# Tuning a minibinder against a Spirochaetales DNA methyltransferase

The target is a DNA methyltransferase from Spirochaetales, possibly just one domain of it.

Target sequence: MSTPSTMAVVDCVRAIPPGRVASYGSIAAMSGNPSGASGARQVARILHSMSRTHNLPWWRVVKKDGSIALSEEGGLDLQRQLLEEEGVAFMEGGRVDMEEFGFY

Starting minibinder: METKAQKIFRIMKDLYLDLAKKNGLPSEYYEKIKAAFEKLYGKVSPEMTPDDVIMPVDFAFYRYFGEGVKIDLDELNKLTEELFEKALAAAQ

Predicted structure:
Amino acid sequence: MSTPSTMAVVDCVRAIPPGRVASYGSIAAMSGNPSGASGARQVARILHSMSRTHNLPWWRVVKKDGSIALSEEGGLDLQRQLLEEEGVAFMEGGRVDMEEFGFY
Amino acid sequence: METKAQKIFRIMKDLYLDLAKKNGLPSEYYEKIKAAFEKLYGKVSPEMTPDDVIMPVDFAFYRYFGEGVKIDLDELNKLTEELFEKALAAAQ
Repeated sequence: MSTPSTMAVVDCVRAIPPGRVASYGSIAAMSGNPSGASGARQVARILHSMSRTHNLPWWRVVKKDGSIALSEEGGLDLQRQLLEEEGVAFMEGGRVDMEEFGFY
Repeated sequence: METKAQKIFRIMKDLYLDLAKKNGLPSEYYEKIKAAFEKLYGKVSPEMTPDDVIMPVDFAFYRYFGEGVKIDLDELNKLTEELFEKALAAAQ
């Protein structure tokens, strides 16, 4: 059984339009989860549990500083490719400008 | 010598693999989680905060665990948060 806060996270992620991004922490705040690191952890866990089964635009979620979370794959990440195809630009060092592209 | 970030990673890896065994995760998924942790360990850098470390660990674990174990997501999230607190305490 999913809690209201879990489904609220799903709804907040689904609402992020193409070409925009949101941080794990901002989604936590928007979905009624704790702010800060604890809420960001909960959002990340929900996202990785439900993205495939709920067809979530998981690639639109980034870290607070605009960087992409570490993954088991090296080199150019699929997430970056998907974001660039939507018009999101990456600065030197692999960070998205959250003032320009941030949704929440 | 093992950095604090690597120590937190290793403790969480061990705790998550133990949780997977205790919940009867099928070996196919267990081995995928284990392989993912092995690939990630070499990428853990000393400057990573505990939150920087736990995110990829959760990514690898949650990707496969729910496919093979029927568990309420809220219960799982409470368990994993408790394990993280345990790992923080053990790594100091």

Every structure and binding outcome below comes from computational prediction, not from measurement.

## 1. Phe59Gly/Tyr62Phe

On the binder's third helix, Phe59 rests against the target's His48, while Tyr62 lies against its Arg45 and His48. The pair of swaps is predicted to strengthen binding, and this variant becomes the template.

Gly59 only grazes His48, and Phe62 keeps the Arg45 contact. The binder's Asn77 gains hydrogen bonds to the target's Arg45 and Gln42 backbone. Removing bulk may let the helices settle closer, though neither swap can be credited alone.

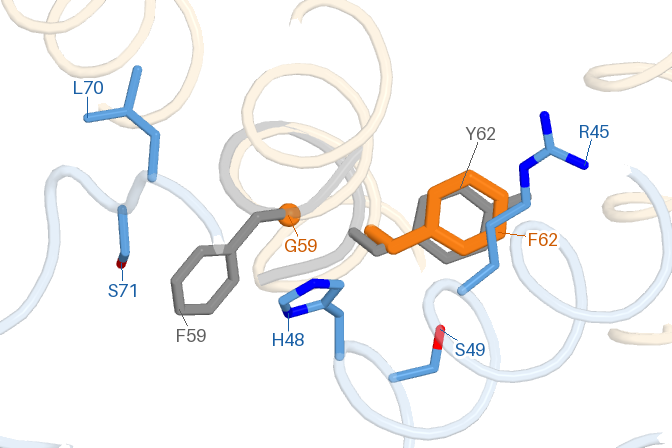
Phe59Gly and Tyr62Phe near target Arg45 and His48, with old side chains gray, new ones orange and target residues blue. Throughout, dashed lines are the polar contacts of just the one model drawn; the description keeps to bonds found in a majority of the models.

## 2. Arg63Asp/Leu73Ile/Glu81Ala

The binder's Arg63 forms a salt bridge with target Glu73, and its Leu73 touches target Ile46, Ser49 and Met50. Binder Glu81 pairs with target Arg41 and Arg45 and hydrogen-bonds to Ser38. Predicted affinity falls sharply, so the template stays.

No reliable bound structure emerges. Charge is a plausible cause: Asp63 would face another acid, and Ala81 cannot pair with arginine.

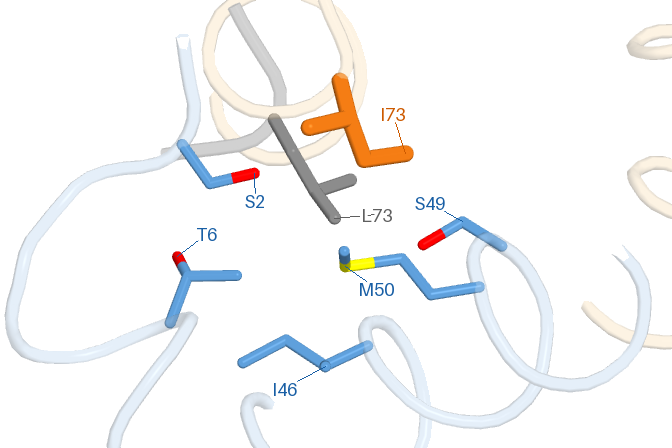
Leu73Ile beside target Thr6, Ile46, Ser49 and Met50.

## 3. Tyr29Lys/Gly42Pro/Gly66Tyr

Tyr29 and Gly42 sit in the binder's second helix and Gly66 in its third, all without lasting target contact. Computed binding is essentially unchanged, and the swaps are not kept.

Lys29 and Pro42 remain off the interface. Tyr66 reaches the target's Ser49, but an added contact evidently need not bring a net gain.

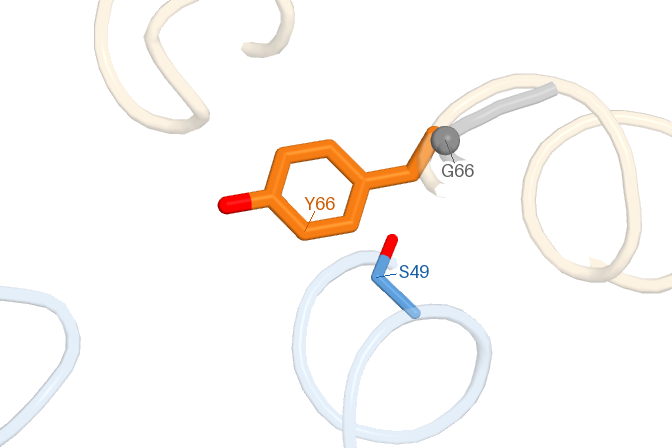
Gly66Tyr next to target Ser49.

## 4. Phe62Leu/Arg63Lys/Asn77Ser

In the template, Phe62 leans on target Arg45, Arg63 pairs with target Glu73, and Asn77 packs and hydrogen-bonds with target Gln42 and Arg45. The predicted effect is negative, and the variant is dropped.

Leu62 touches Arg45 and His48, and Lys63 bridges to target Glu72 and Glu73. Ser77 bonds to Gln42 but lets go of Arg45. Serine may be too short here, though binder Met55 also loses target Ala69.

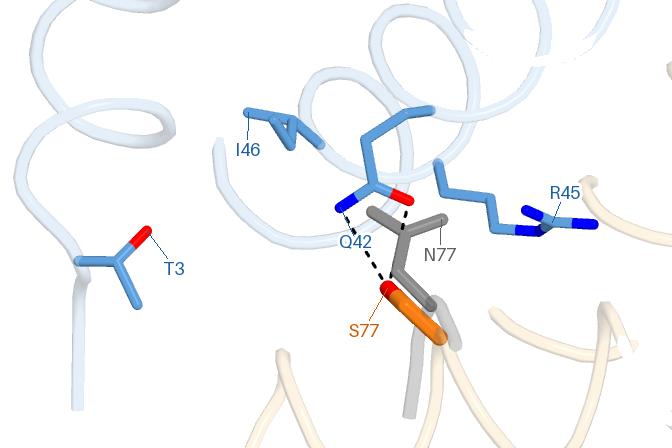
Asn77Ser near target Gln42, Arg45 and Ile46.

## 5. Asp72Pro/Leu73Phe/Thr80Ser

Binder Asp72 lies in a loop with no persistent target contact. In the fourth helix, Leu73 touches target Ile46, Ser49 and Met50, and Thr80 hydrogen-bonds to target Arg45. Predicted affinity rises, and all three swaps enter the template.

Phe73 now lies against Arg45 and Ile46, and Ser80 touches Arg45 without the hydrogen bond. Binder Asn77 and Glu81 lose their bonds to the target's Gln42 backbone and Ser38, respectively. The new ring may compensate by covering nonpolar surface, while Pro72, still off the interface, could stiffen the loop.

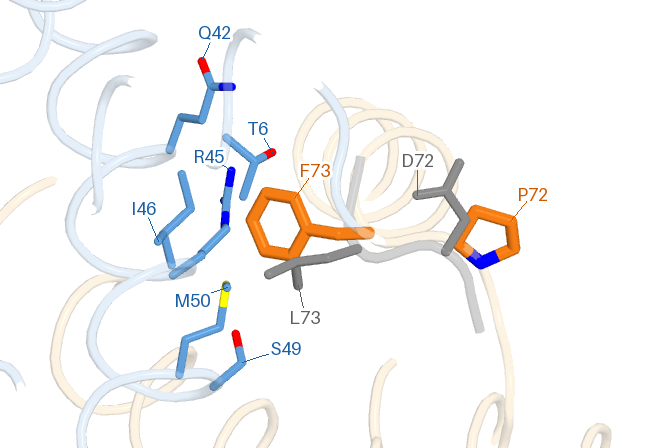
Leu73Phe and Asp72Pro near target Arg45, Ile46, Ser49 and Met50.

## 6. Ala36Val/Asp52Gly/Asp74Glu

Binder Ala36 touches target Glu72, binder Asp52 forms a salt bridge with target Lys63, and binder Asp74 hydrogen-bonds to target Thr3. Computed binding goes down steeply, and the template is retained.

The binder shifts position. Glu74 bonds to the target's Thr3 backbone and Thr6, but Val36 and Gly52 make no stable contact. The binder's Leu40, Lys43 and Met55 also lose contacts along the target's Ala69–Glu72 loop. Losing a salt bridge and loosening that loop probably outweigh the new bonds.

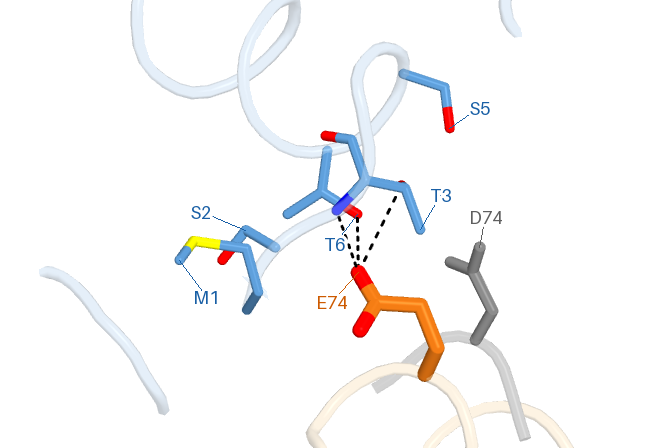
Asp74Glu beside target Thr3 and Thr6.

## 7. Asp51Glu/Phe62Tyr/Asn77Leu

The template's Asp51 pairs with target Arg41, Phe62 rests on target Arg45, and Asn77 touches target Gln42 while hydrogen-bonding to Arg45. These swaps are predicted to weaken binding and are discarded.

Glu51 and Tyr62 preserve the old contacts. Leu77 fits against target Gln42, Arg45 and Ile46, but its side chain cannot hydrogen-bond. Binder Phe73 also leaves Arg45 for target Thr6 and Met50, so a poorer hold on Arg45 is a likely cost.

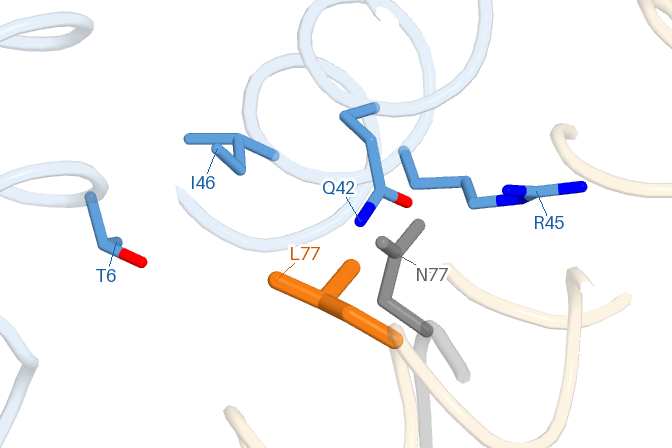
Asn77Leu among target Gln42, Arg45 and Ile46.

## 8. Phe62Gln/Phe73Leu

Both binder phenylalanines lie against target Arg45, and Phe73 also covers target Ile46. Predicted affinity falls, leaving the template in place.

Gln62 stays on Arg45 and adds a hydrogen bond to target Ser49. Leu73 moves to target Ser49 and Met50, and binder Asn77 loses its hydrogen bond to Arg45. Flat rings may suit the arginine's long stem and planar tip better than these replacements do.

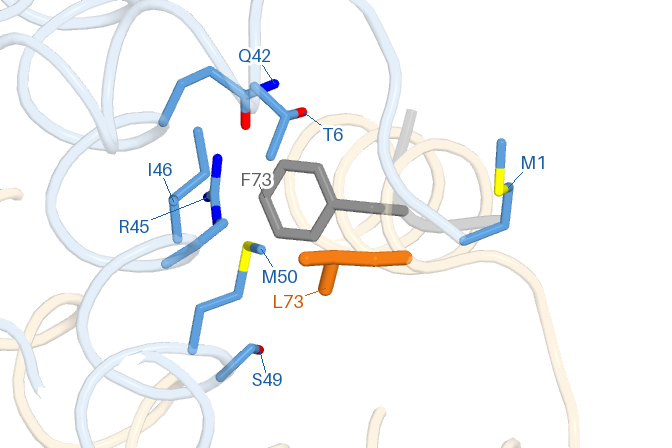
Phe73Leu near target Arg45, Ile46, Ser49 and Met50.

## 9. Met55Ala/Asp58Gln

On the binder's third helix, Met55 nestles against target Tyr24, Ala44 and Ala69, and Asp58 forms a salt bridge with target Arg45. The predicted effect is strongly negative, and neither swap is kept.

Ala55 makes no lasting contact. Gln58 hydrogen-bonds to Arg45 and the target's Arg41 backbone, but carries no charge. The variant gives up both nonpolar packing and an ion pair, and either could explain the drop.

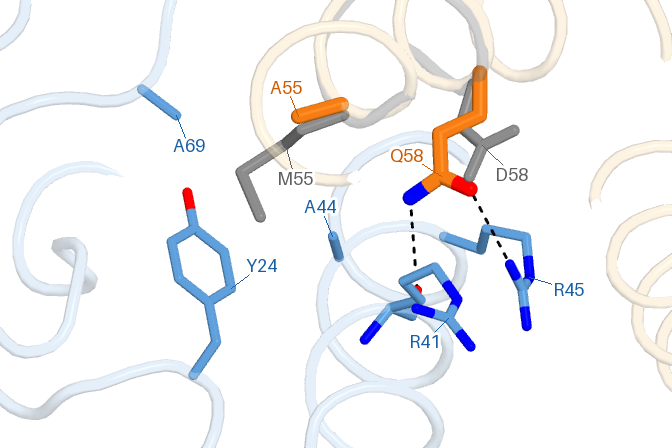
Met55Ala and Asp58Gln near target Tyr24, Arg41, Ala44, Arg45 and Ala69.

## 10. Ile54Glu/Phe84Ile

Binder Ile54 and Phe84 both press against target Arg41. Computed binding goes down, so the template stands.

Ile84 still touches Arg41. Glu54 forms a salt bridge with it, but the bridge from binder Asp51 disappears, so one ion pair merely replaces another. Binder Met55 also slips off target Ala69. This arginine may benefit more from nonpolar cover than from another nearby acid.

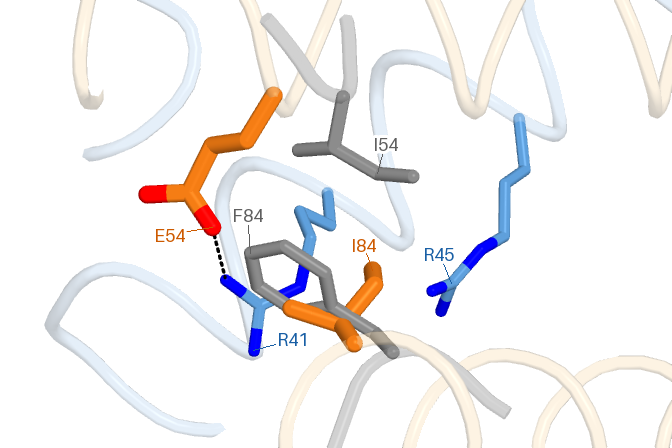
Ile54Glu and Phe84Ile near target Arg41 and Arg45.

## 11. Leu40Val/Asp58Glu/Ala60Leu

Binder Leu40 lies along target Leu70, Ser71 and Glu72, binder Asp58 pairs with target Arg45, and binder Ala60 has no regular target contact. The combination is predicted to weaken binding greatly and is set aside.

The binder has no dependable placement, so there are no contacts to explain the result. Valine may fall short of the target loop, or the larger side chains at 58 and 60 may crowd their surroundings.

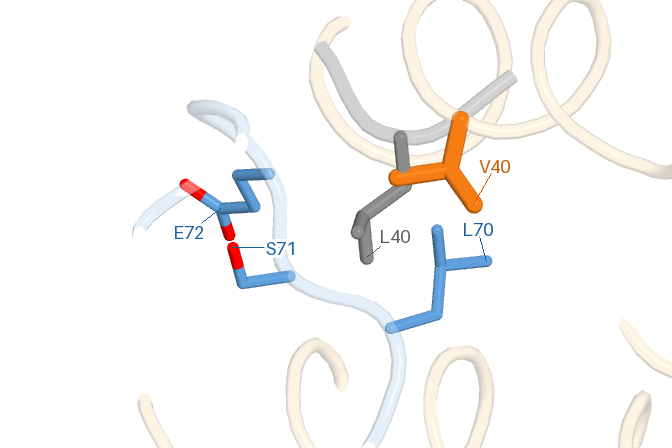
Leu40Val beside target Leu70, Ser71 and Glu72.

## 12. Leu40Phe/Arg63Lys/Phe73Tyr

The template's Leu40 touches target Leu70, Ser71 and Glu72. Its Arg63 bridges to target Glu72 and Glu73 while sitting near the like-charged target Arg52, and its Phe73 covers target Arg45 and Ile46. Predicted affinity drops a long way, and the template is unchanged.

Phe40 and Tyr73 keep the old packing partners, and Tyr73 adds hydrogen bonds to the target backbone at Gln42 and Ile46. Lys63 touches Glu72 but forms no salt bridge, and binder Ser80 loses Arg45. The missing ion pairs may contribute, but the contacts do not clearly explain so large a drop.

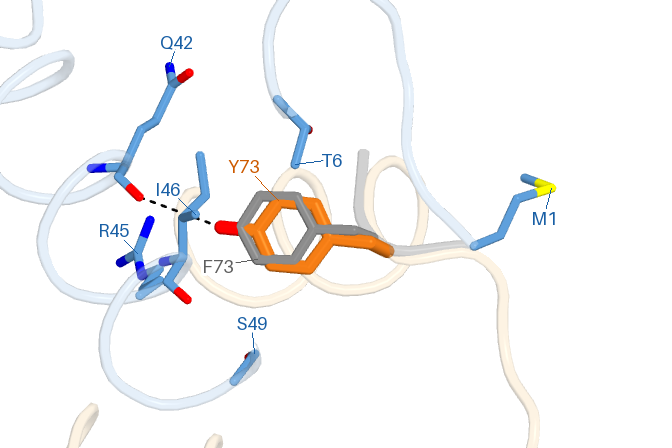
Phe73Tyr near target Gln42, Arg45 and Ile46.

## 13. Leu40Ile/Phe73Ser

Binder Leu40 spans target Leu70 to Glu72, while binder Phe73 rests on target Arg45 and Ile46. Computed binding goes down markedly, and the variant is dropped.

Ile40 holds only Glu72. Ser73 hydrogen-bonds to target Thr6 and, backbone to backbone, to target Met1, leaving its former partners behind. Polar contacts near the target's chain end probably cannot replace the packing lost at both sites.

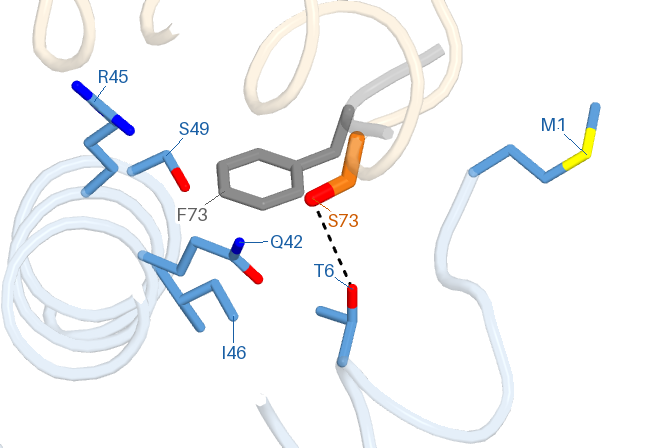
Phe73Ser near target Met1, Thr6, Arg45 and Ile46.

## 14. Pro56Asp/Phe73Met

Pro56, in the binder's third helix, touches target Leu70, and binder Phe73 sits on target Arg45 and Ile46. The predicted effect is negative, so the template carries on.

Met73 keeps both partners and adds target Thr6 and Met50. Asp56 still meets Leu70, but places a charge against a nonpolar side chain. That mismatch may explain why binder Leu40, Lys43 and Met55 all lose contacts with the same target loop.

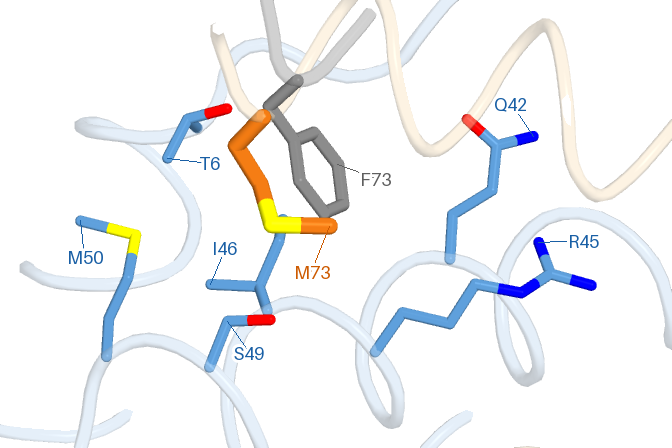
Phe73Met among target Thr6, Arg45, Ile46 and Met50.

## 15. Leu40His/Asn77Leu

The template's Leu40 runs along target Leu70, Ser71 and Glu72, and its Asn77 touches target Gln42 and hydrogen-bonds to target Arg45. The swaps are predicted to weaken binding and are not adopted.

His40 retains only Ser71, and binder Ala36 and Lys43 come away from the loop. Leu77 touches Arg45 and target Ile46 and bonds to Gln42 through its backbone, but again lacks the Arg45 hydrogen bond. Both losses plausibly matter.

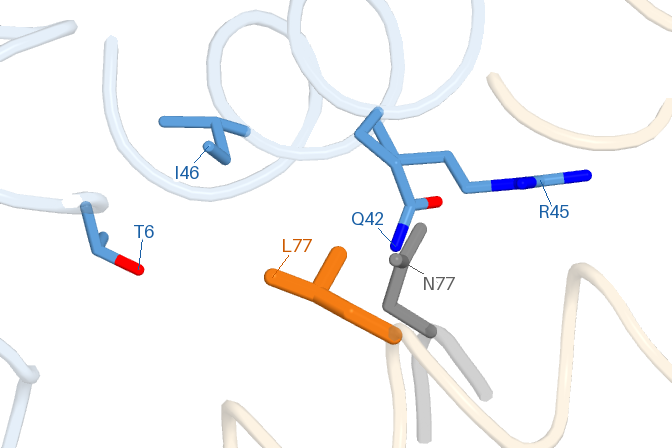
Asn77Leu beside target Gln42, Arg45 and Ile46.

## 16. Ala36Ser/Glu81Ala

Binder Ala36 touches target Glu72, and binder Glu81 forms salt bridges with target Arg41 and Arg45. Predicted affinity falls heavily, and the template stays.

No trustworthy complex is predicted. Variant 2 shared Glu81Ala and ended the same way, which suggests that this glutamate is an anchor, although the swap never appears alone.

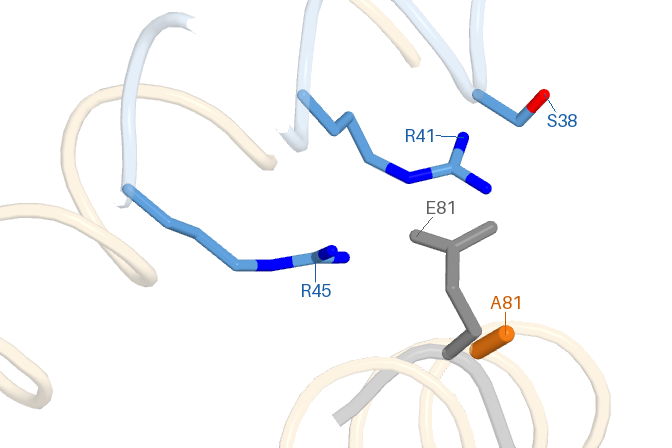
Glu81Ala near target Ser38, Arg41 and Arg45.

## 17. Tyr16Arg/Pro56Ile/Phe84Leu

Tyr16, in the binder's first helix, just brushes target Arg45. Binder Pro56 touches target Leu70, and binder Phe84 touches target Arg41. Computed binding goes far down, and the swaps are discarded.

The binder's position is too uncertain to read contacts from. Arg16 could bring positive charge near Arg45, and Leu84 offers Arg41 no ring, but these explanations are tentative.

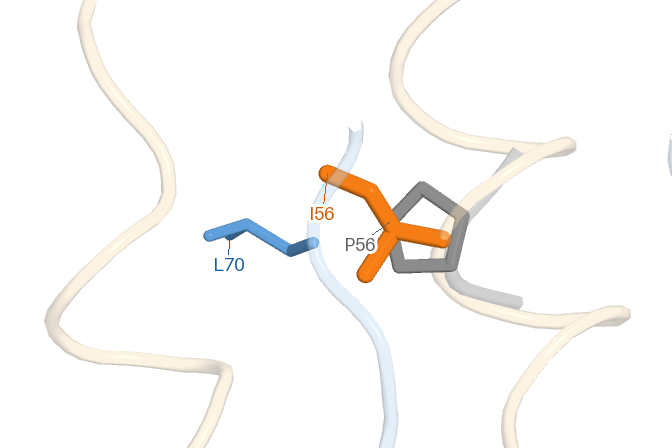
Pro56Ile next to target Leu70.

## 18. Met55Phe/Gly59Ser/Phe84Trp

The template's Met55 contacts target Tyr24, Ala44 and Ala69, its Gly59 hardly reaches target His48, and its Phe84 lies on target Arg41. The predicted effect is positive, making this the new template.

Phe55 keeps Tyr24 and Ala69, and Trp84 sets a broader ring against Arg41. Ser59 touches target His48, Ser71 and Glu72 and hydrogen-bonds to the Glu72 backbone. Binder Tyr64 also gains a bond to Glu72, while binder Lys43 loses its bond to the Ser71 backbone. Serine seems to fill the room left by glycine, though the larger rings may share the credit.

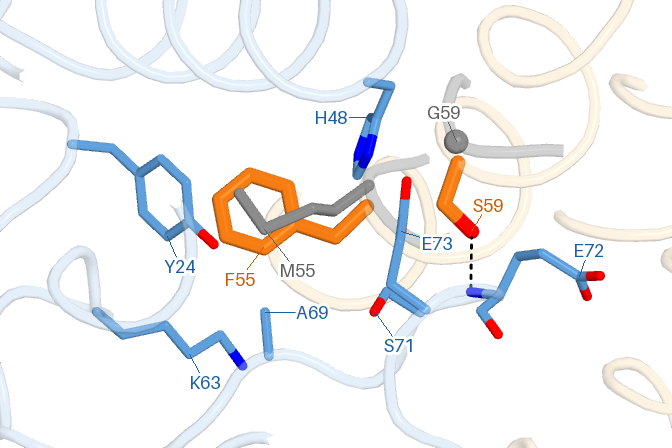
Met55Phe and Gly59Ser near target Tyr24, His48, Ala69, Ser71 and Glu72.

## 19. Ile54Ala/Phe55Met/Phe73Leu

Binder Ile54 rests on target Arg41, Phe55 on target Tyr24 and Ala69, and Phe73 on target Arg45 and Ile46. Predicted affinity falls, so the template is kept.

Ala54 still touches Arg41, with less surface to offer, and Met55 regains target Ala44. Leu73 contacts target Ile46, Ser49 and Met50 but leaves Arg45, as in variant 8. Thinner cover over the two arginines is a likely reason.

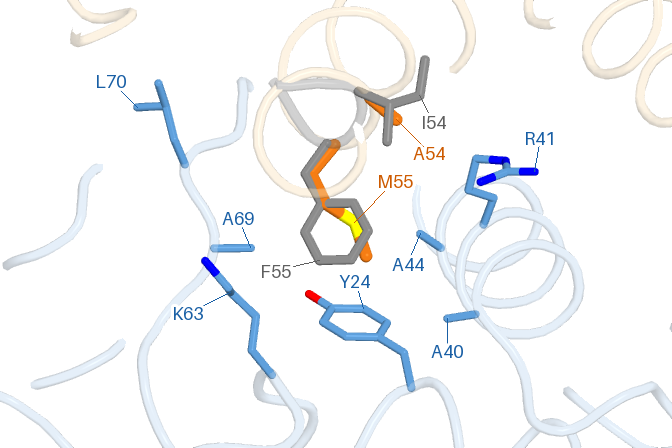
Phe55Met and Ile54Ala near target Tyr24, Arg41, Ala44 and Ala69.

## What the predictions favor

The best design is variant 18, with far stronger predicted binding than the start and a confidently modelled interface. It carries Met55Phe/Phe59Ser/Tyr62Phe/Asp72Pro/Leu73Phe/Thr80Ser/Phe84Trp.

Final sequence: METKAQKIFRIMKDLYLDLAKKNGLPSEYYEKIKAAFEKLYGKVSPEMTPDDVIFPVDSAFFRYFGEGVKIPFDELNKLSEELWEKALAAAQ

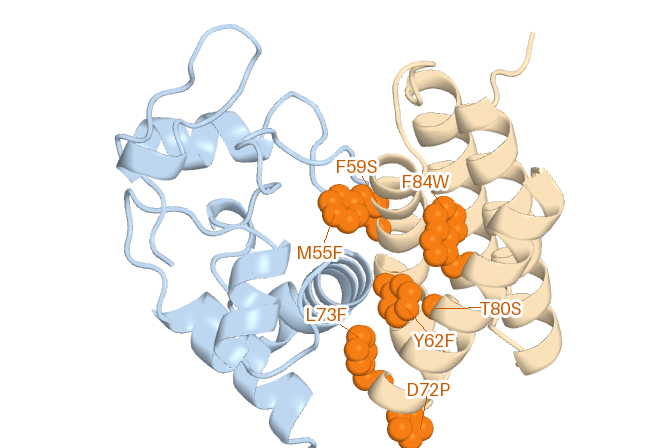
The final complex, with the target pale blue, the binder pale orange and side chains that differ from the start as orange spheres.

Because the swaps came in groups, preferences at single positions are inferences. At the center, the predictions favor surrounding the target's Arg41 and Arg45 with both acids and nonpolar surface. Binder Glu81 pairs with both arginines, and Asp58 with Arg45. Ile54 and a large aromatic residue at 84 cover Arg41, while Phe62 and Phe73 cover Arg45 and Asn77 hydrogen-bonds to it.

Around the target's Ala69–Glu72 loop, the predictions favor a close fit from binder Ala36, Leu40 and Pro56, plus a bulky nonpolar residue at 55 that also reaches target Tyr24. A small polar serine suits binder position 59, and binder Asp52 supplies a partner for target Lys63.

The predictions argue against removing the binder's acids at 52, 58 or 81, shrinking 55, adding charge at 54 or 56, or replacing Leu40, Arg63, Asn77 or the phenylalanines at 62 and 73. Extra hydrogen bonds near the target's N-terminus do not appear to make up for a looser hold on the arginines and the loop.